Editing a nanobody against a CdiI immunity protein

The target is a CdiI immunity protein domain-containing protein, possibly just one domain of it: MTVPTYSVADRFASWERLICRLEPGWDGDDFYPISAYDNDLDSRDALDQVMRALPEEANEGPLGQLLARLDTRFRAATVPDPELSLRPWVRPTTERPEEELGEWWKRKPVRVPWPE

The starting nanobody, numbered sequentially along its chain, is: QVQLQESGGGLVQAGGSLRLSCAASGRTFSTSSMGWFRQAPGKEREFVAAILLKFDITKYVDSVKGRFTISRDNSKNTVYLEMNSLKPEDTAVYYCGARLNDLAISRRTSAYDYWGQGTQVTVSS

Structure prediction before any mutation:
Amino acid sequence: MTVPTYSVADRFASWERLICRLEPGWDGDDFYPISAYDNDLDSRDALDQVMRALPEEANEGPLGQLLARLDTRFRAATVPDPELSLRPWVRPTTERPEEELGEWWKRKPVRVPWPE
Amino acid sequence: QVQLQESGGGLVQAGGSLRLSCAASGRTFSTSSMGWFRQAPGKEREFVAAILLKFDITKYVDSVKGRFTISRDNSKNTVYLEMNSLKPEDTAVYYCGARLNDLAISRRTSAYDYWGQGTQVTVSS
């Protein structure tokens, strides 16, 4: 029997949900801890790995187009964070040199979705 | 698809204790949080407690803080509600809900994807 794992669709859904939380129209009142944010950025790392494992033309196909649209929304809801000010609470599970990190680790939300 | 089954309800005197269980089965991998809600006759189902499974982060409604404890057993896909110092106002049908994929705790019934059938808790004075 196969071991249950997160699907590609699940990872896209997680990424989109995070982005929705960061955008100005978000009206939810649930409790979203900083550790959930950290975990959602790990999901984006996983999507990066999925896209790298696919043929290069996948970036021009439906999955690549969807990911590009979501990333554009994420950039719009965040600002560059060269000081990595959210450490140590927000950091990738597997450490890498800064130049190898996806941009999502090097940005911070304009409005934080977690309680202070 | 997740199936939830509550157990552990019953009749207890005020000041007493009960432990409710919620056993989850089916495709439980995606379950991100589980919560307990309760519904007294003539009232809407209200939030009691929830746990965010990955981080073991818990939230409670104010009226049960210090008296109720939500916990889980990873090996059995089971979440518990330990209820101490029970009061007559705790009388209700207790429901277990499961939320998929969203790593946040919600107090709203509409945020939960699956529900059990409920277990009756009756607290007499």

All structures and binding effects here are computed estimates that experiments would have to confirm.

Q: The first candidate has tyrosine in place of the nanobody's Asn101, a CDR3 residue with a backbone hydrogen bond to the target's Arg17. What is the verdict against the starting design, our initial baseline?

A: Beneficial, by prediction, and it becomes the baseline. Tyr101 packs against the target's Tyr6 and Asp10 and hydrogen-bonds to Asp10. The ring probably helps by covering surface that asparagine leaves open.

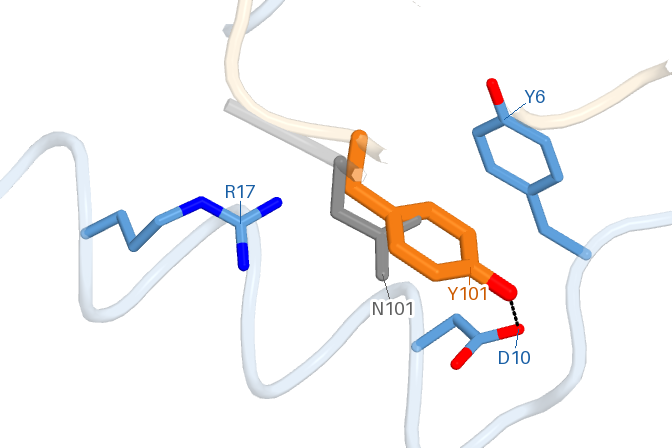
Tyrosine (orange) in place of Asn101 (gray), with the target's Tyr6, Asp10 and Arg17 in blue. The close-ups each come from a single predicted structure, whose polar contacts are dashed; some don't hold up in repeat predictions, and the text doesn't count them.

Q: The next candidate has isoleucine in place of Ser30 in CDR1, which grazes the target's Tyr6, and phenylalanine in place of Arg107 in CDR3, which has no lasting contact. Is the pair deleterious?

A: No, it is predicted to be advantageous, and both edits join the baseline. Ile30 still only grazes Tyr6, while Phe107 rests on the target's Asp29 and Asp30. The nanobody's Ile105 gains packing on the target's Phe31, and its Phe29 leaves Tyr6. Better coverage of the Asp29 loop may explain the gain, but neither edit is tested alone.

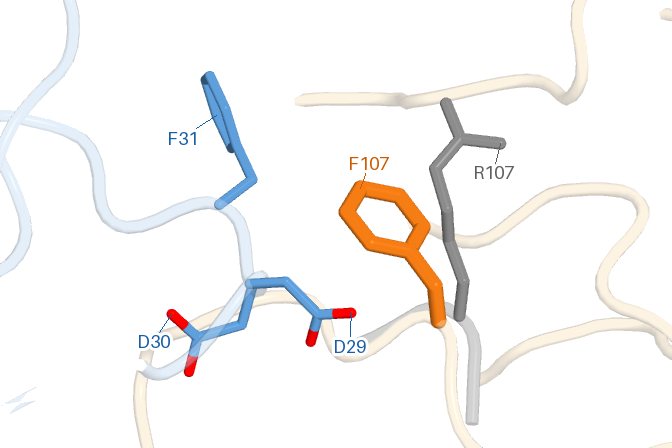
Phenylalanine in place of Arg107, near the target's Asp29, Asp30 and Phe31.

Q: Asp56 in CDR2 makes no regular contact with the target. Would proline in its place outcompete the baseline?

A: No, it is expected to lose. Proline makes no contact either, but the neighboring Phe55 comes off the target's Ala36, and Ile105 loses its packing on the target's Phe31. Proline's rigid backbone may distort CDR2.

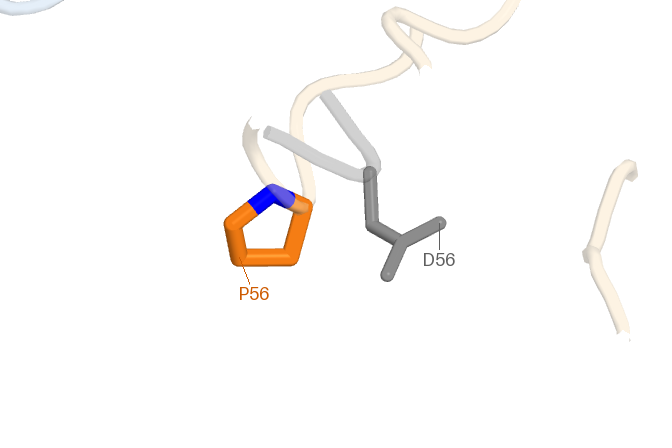
Proline in place of Asp56, with no target residue close enough to draw.

Q: Ile105 in CDR3 packs on the target's Phe31, and their backbones share a hydrogen bond. What is the verdict on tyrosine in its place?

A: Strongly detrimental, by prediction. No reliable binding arrangement emerges, so there are no new contacts to read. One possibility is that the larger ring cannot fit where the backbones meet.

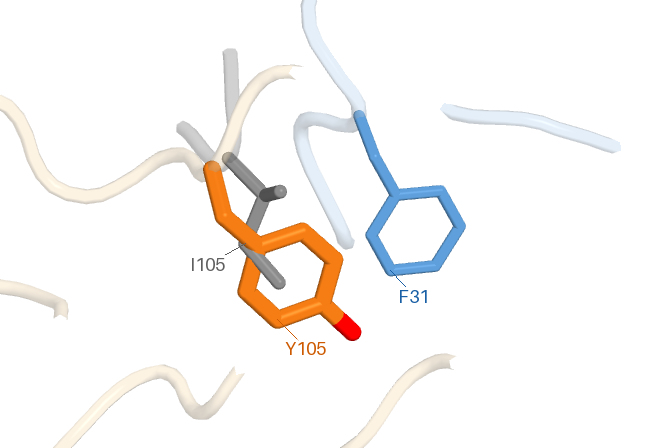
Tyrosine in place of Ile105, with the target's Phe31.

Q: Tyr101 packs on the target's Tyr6 and Asp10 and hydrogen-bonds to Asp10. Is tryptophan in its place deleterious?

A: No, it is modelled as about neutral, and the baseline keeps tyrosine. Tryptophan packs on the same residues without the hydrogen bond, suggesting that aromatic coverage matters more here than that bond.

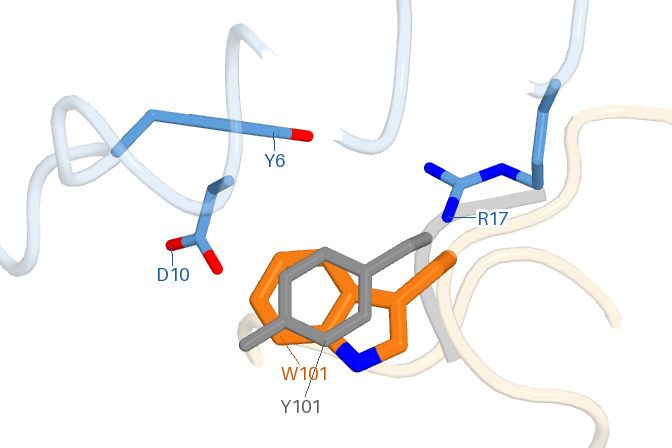
Tryptophan in place of Tyr101, near the target's Tyr6, Asp10 and Arg17.

Q: Phe55 in CDR2 lies against the target's helical residues Ser35, Ala36 and Asn39. Would leucine in its place outcompete the baseline?

A: No, the prediction has it losing. Leucine keeps Ser35 and Ala36 but misses Asn39. Although also nonpolar, it probably covers the helix less well than a flat ring.

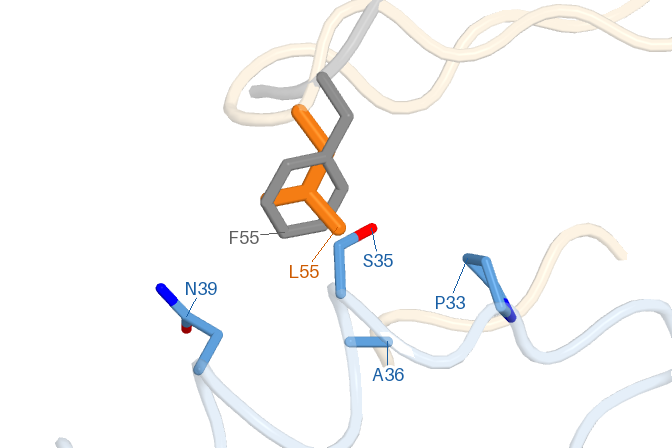
Leucine in place of Phe55, near the target's Pro33, Ser35, Ala36 and Asn39.

Q: What is the verdict on asparagine in place of Tyr101, restoring the original residue where the ring meets the target's Tyr6 and Asp10?

A: Detrimental, as computed. Asparagine touches Tyr6, hydrogen-bonds to Asp10 and recovers the backbone bond to the target's Arg17, but no longer packs on Asp10. Hydrogen bonds apparently cannot make up for the missing ring.

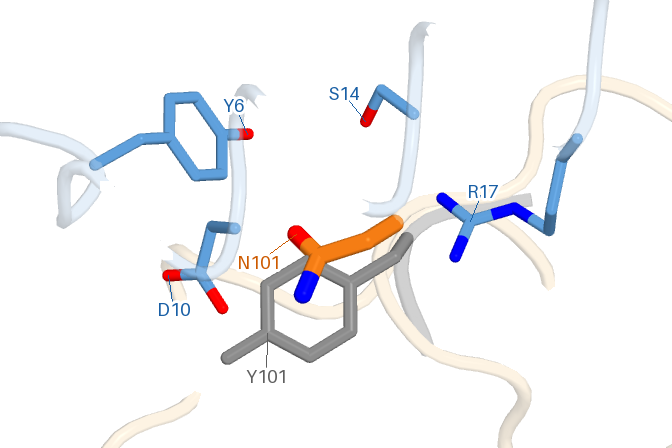
Asparagine in place of Tyr101, near the target's Tyr6, Asp10, Ser14 and Arg17.

Q: Ala111 in CDR3 has no persistent contact with the target. Is glycine in its place deleterious?

A: No, it is predicted to be advantageous, and Gly111 enters the baseline. Glycine also stays off the target. The nanobody's Arg108 gains packing on the target's Asp29, while Phe107 loses it and Ile105 loses its packing on the target's Phe31. These exchanges do not clearly explain the gain, though added backbone freedom might help CDR3 settle.

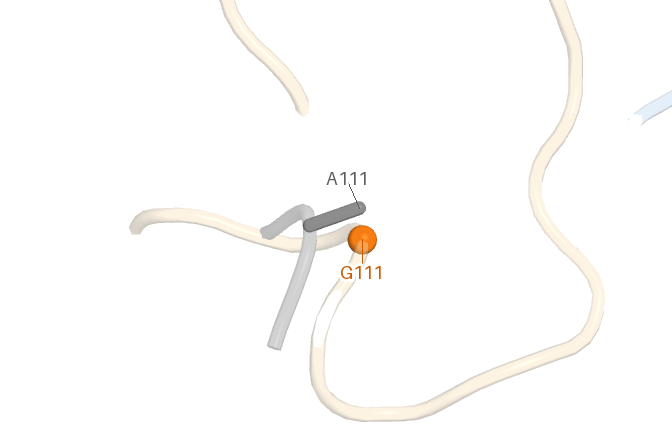
Glycine in place of Ala111, with no target residue near enough to show.

Q: Leu103 in CDR3 packs against the target's Ala36 and Asn39. Would glycine in its place outcompete the baseline?

A: No, it is expected to lose badly. Glycine only skims the surrounding target residues, and the nanobody's Phe55 also loses Ala36. Removing the side chain likely leaves a gap against the helix.

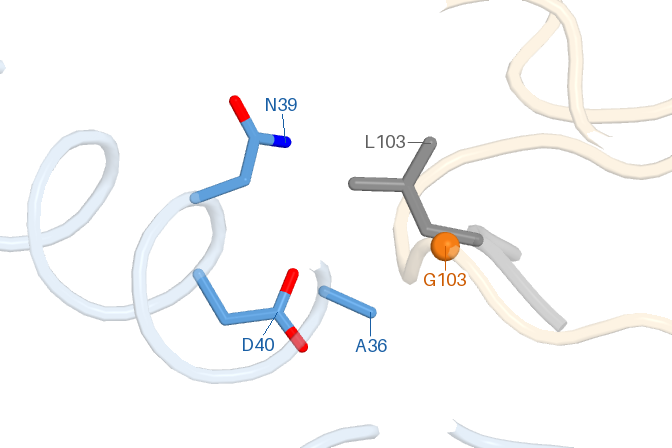
Glycine in place of Leu103, near the target's Ala36, Asn39 and Asp40.

Q: Lys59 in CDR2 packs on the target's Phe31. Arg99 in CDR3 forms a salt bridge with the target's Asp30 and sits near its like-charged Arg21. What is the verdict on isoleucine in place of Lys59 together with tyrosine in place of Arg99?

A: Severely detrimental in the prediction, with no trustworthy arrangement of the complex. Tyrosine cannot form the salt bridge, which is a plausible cause, but either edit could be responsible.

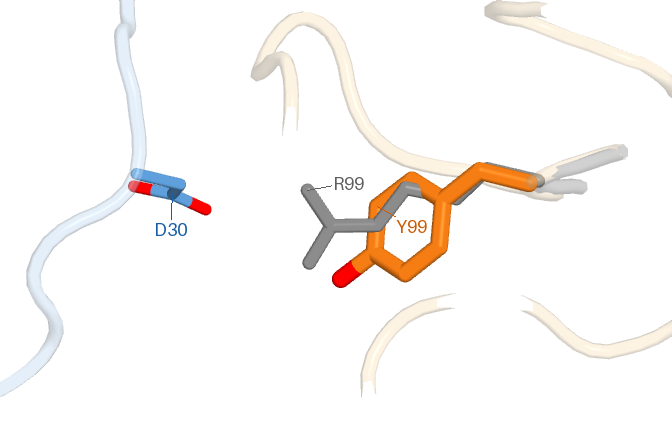
Tyrosine in place of Arg99, laid onto the earlier design's pose, with the target's Asp30.

Q: Leu103 packs on the target's Ala36 and Asn39, and Ile105 bonds to the backbone of its Phe31. Is isoleucine in place of Leu103, combined with valine in place of Ile105, deleterious?

A: Yes, it is computed to be highly deleterious. Both positions keep those contacts, but the nanobody's Arg108 loses its salt bridge with the target's Asp29, and its Leu100 and Tyr101 gain contacts with the target's Arg17. Small changes in shape may reseat CDR3, though the edits cannot be judged separately.

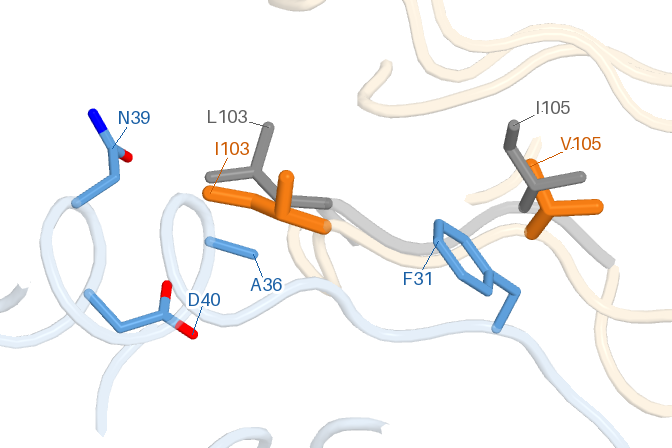
Isoleucine in place of Leu103 and valine in place of Ile105, near the target's Phe31, Ala36, Asn39 and Asp40.

Q: In CDR3, Asp102 packs on the target's Arg17 and forms a salt bridge with its Arg21, close to its like-charged Asp30, which Ser106 brushes. Would glutamate in place of Asp102, with tyrosine in place of Ser106, outcompete the baseline?

A: No, it is predicted to fall far behind. Glutamate keeps aspartate's contacts and tyrosine packs on Asp30, but the nanobody shifts and its Arg99 loses the salt bridge to Asp30. Added bulk from either edit may crowd this charged cluster.

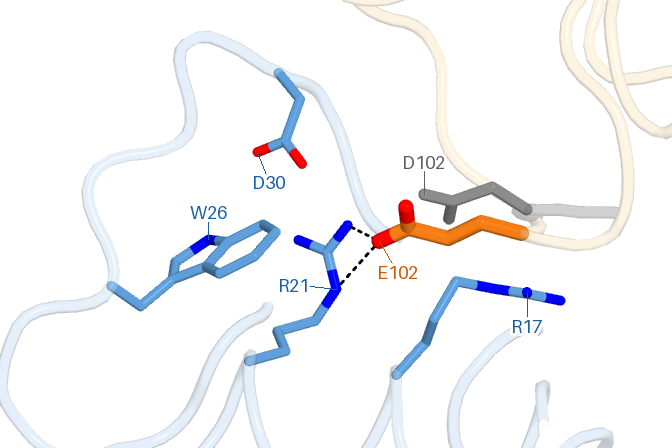
Glutamate in place of Asp102, near the target's Arg17, Arg21, Trp26 and Asp30.

Q: In CDR2, Lys54 packs on and hydrogen-bonds to the target's Asn39, while Phe55 now covers its Ser35 and Ala36. What is the verdict on serine in place of Lys54 plus tyrosine in place of Phe55?

A: Detrimental, according to the prediction. Serine has no stable contact, and tyrosine packs on Ser35 and bonds to its backbone but gives up Ala36. The new bond seems not to repay the combined losses along the helix.

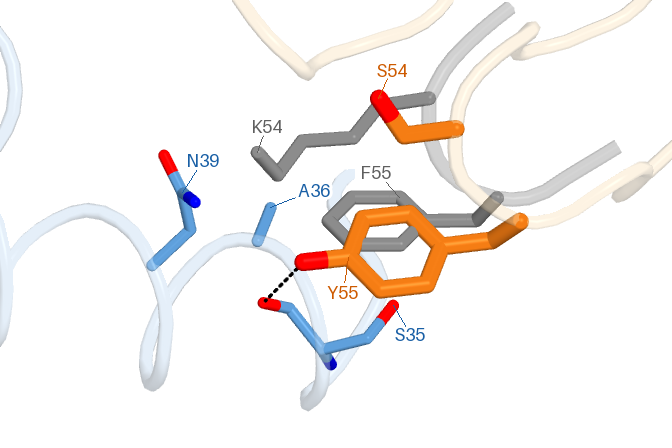
Serine in place of Lys54 and tyrosine in place of Phe55, near the target's Ser35, Ala36 and Asn39.

Q: With Gly111 now in the baseline, is leucine in place of Phe55, over the target's Ser35 and Ala36, deleterious?

A: Yes, it is again predicted to be deleterious. Leucine touches both residues, so the contacts at this position do not explain the loss. The ring may simply fit more closely.

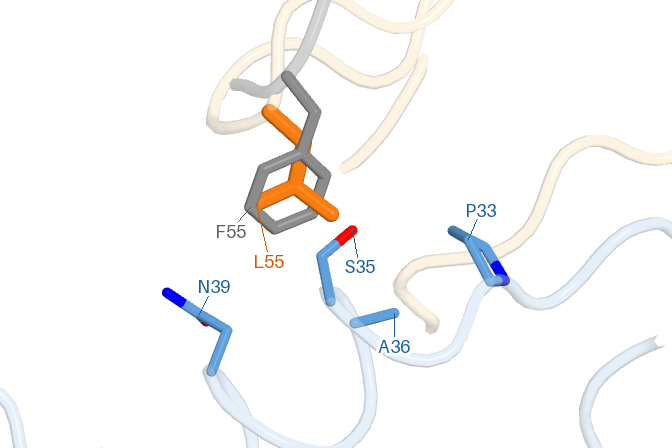
Leucine in place of Phe55 in the Gly111 design, near the target's Pro33, Ser35, Ala36 and Asn39.

Q: Ser106 only brushes the target's Asp30. Would tyrosine in its place, this time alone, outcompete the baseline?

A: No, it is expected to lose by a wide margin. Tyrosine hydrogen-bonds to the target's Arg21 and packs on its Trp26 and Asp30. However, the nanobody's Arg99 again loses its salt bridge and now lies near the target's like-charged Arg17. The ring seems to disrupt the charge pairing, and could account for the earlier loss alongside Glu102.

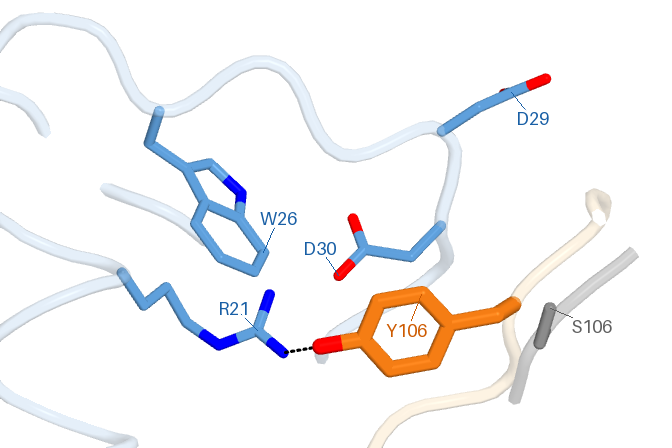
Tyrosine in place of Ser106, near the target's Arg21, Trp26, Asp29 and Asp30.

Q: What is the verdict on arginine in place of Phe55, whose ring rests on the target's Ser35 and Ala36?

A: Heavily detrimental, as modelled. Arginine keeps Ser35 but loses Ala36. A flexible, charged side chain is probably a poor match for this uncharged patch.

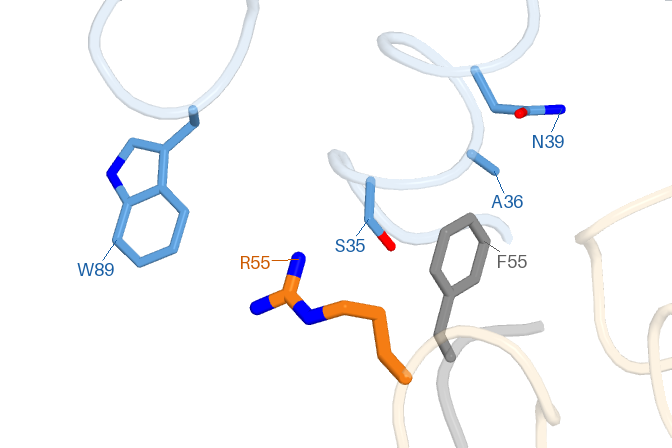
Arginine in place of Phe55, near the target's Ser35, Ala36, Asn39 and Trp89.

Q: Phe29 in CDR1 packs on the target's Pro4, Thr5 and Tyr6. Is methionine in its place deleterious?

A: No, the prediction is roughly neutral, and the baseline keeps phenylalanine. Methionine makes only glancing contact with Thr5 and Tyr6, so close packing here appears to contribute little.

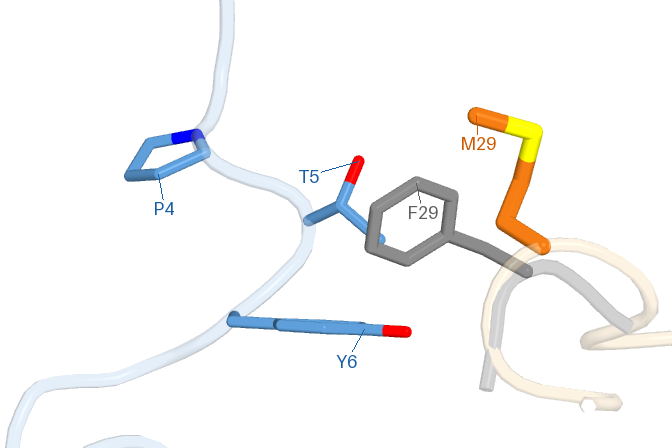
Methionine in place of Phe29, near the target's Pro4, Thr5 and Tyr6.

Q: Asp102 packs on the target's Arg17 and pairs with its Arg21, near its Asp30. Would asparagine in its place outcompete the baseline?

A: No, it is predicted to lose. Asparagine keeps the Arg17 packing but cannot form the salt bridge. That attraction evidently outweighs any repulsion from Asp30.

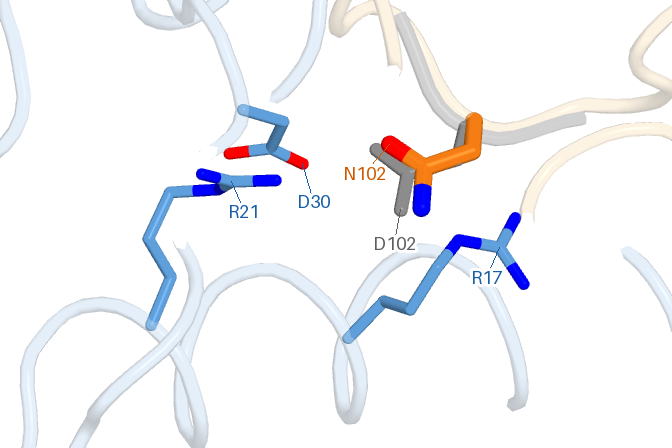
Asparagine in place of Asp102, near the target's Arg17, Arg21 and Asp30.

The best design overall carries isoleucine in place of Ser30, tyrosine in place of Asn101, phenylalanine in place of Arg107 and glycine in place of Ala111. It has a confidently modelled interface and is predicted to bind far better than the starting nanobody.

Its sequence is: QVQLQESGGGLVQAGGSLRLSCAASGRTFITSSMGWFRQAPGKEREFVAAILLKFDITKYVDSVKGRFTISRDNSKNTVYLEMNSLKPEDTAVYYCGARLYDLAISFRTSGYDYWGQGTQVTVSS

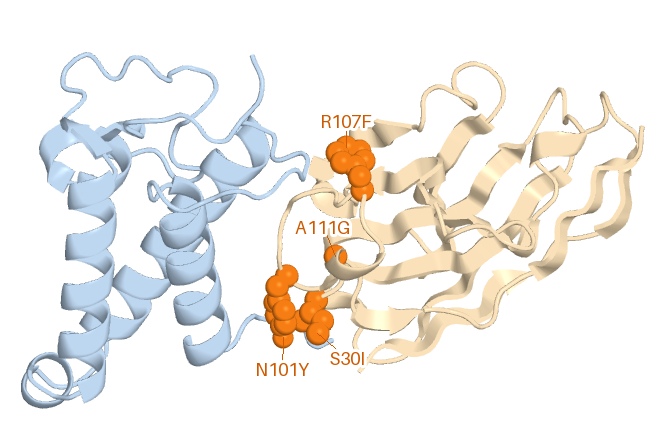
The final complex, with the target pale blue, the nanobody pale orange and the side chains that differ from the start as orange spheres.

Against this target, the predictions favor a nanobody whose CDR3 carries most of the interface, supported by CDR2. They favor tyrosine or tryptophan at 101 over the target's Tyr6 and Asp10, and Leu103 and Phe55 against the helix around its Ala36. Along the target's loop from Asp29 to Phe31, they favor keeping Ile105 with its backbone bond and a small residue at 106, together with Phe107 (tested only alongside Ile30) and the noncontacting Gly111. The preferred charge pattern pairs the nanobody's Asp102 with Arg21, Arg99 with Asp30 and Arg108 with Asp29, although only the first is probed by a lone edit.

The predictions disfavor tyrosine at 105 or 106, glycine at 103, leucine or arginine at 55, proline at 56 and removing the charge at 102. New contacts appear to be a poor trade when they cost an existing salt bridge.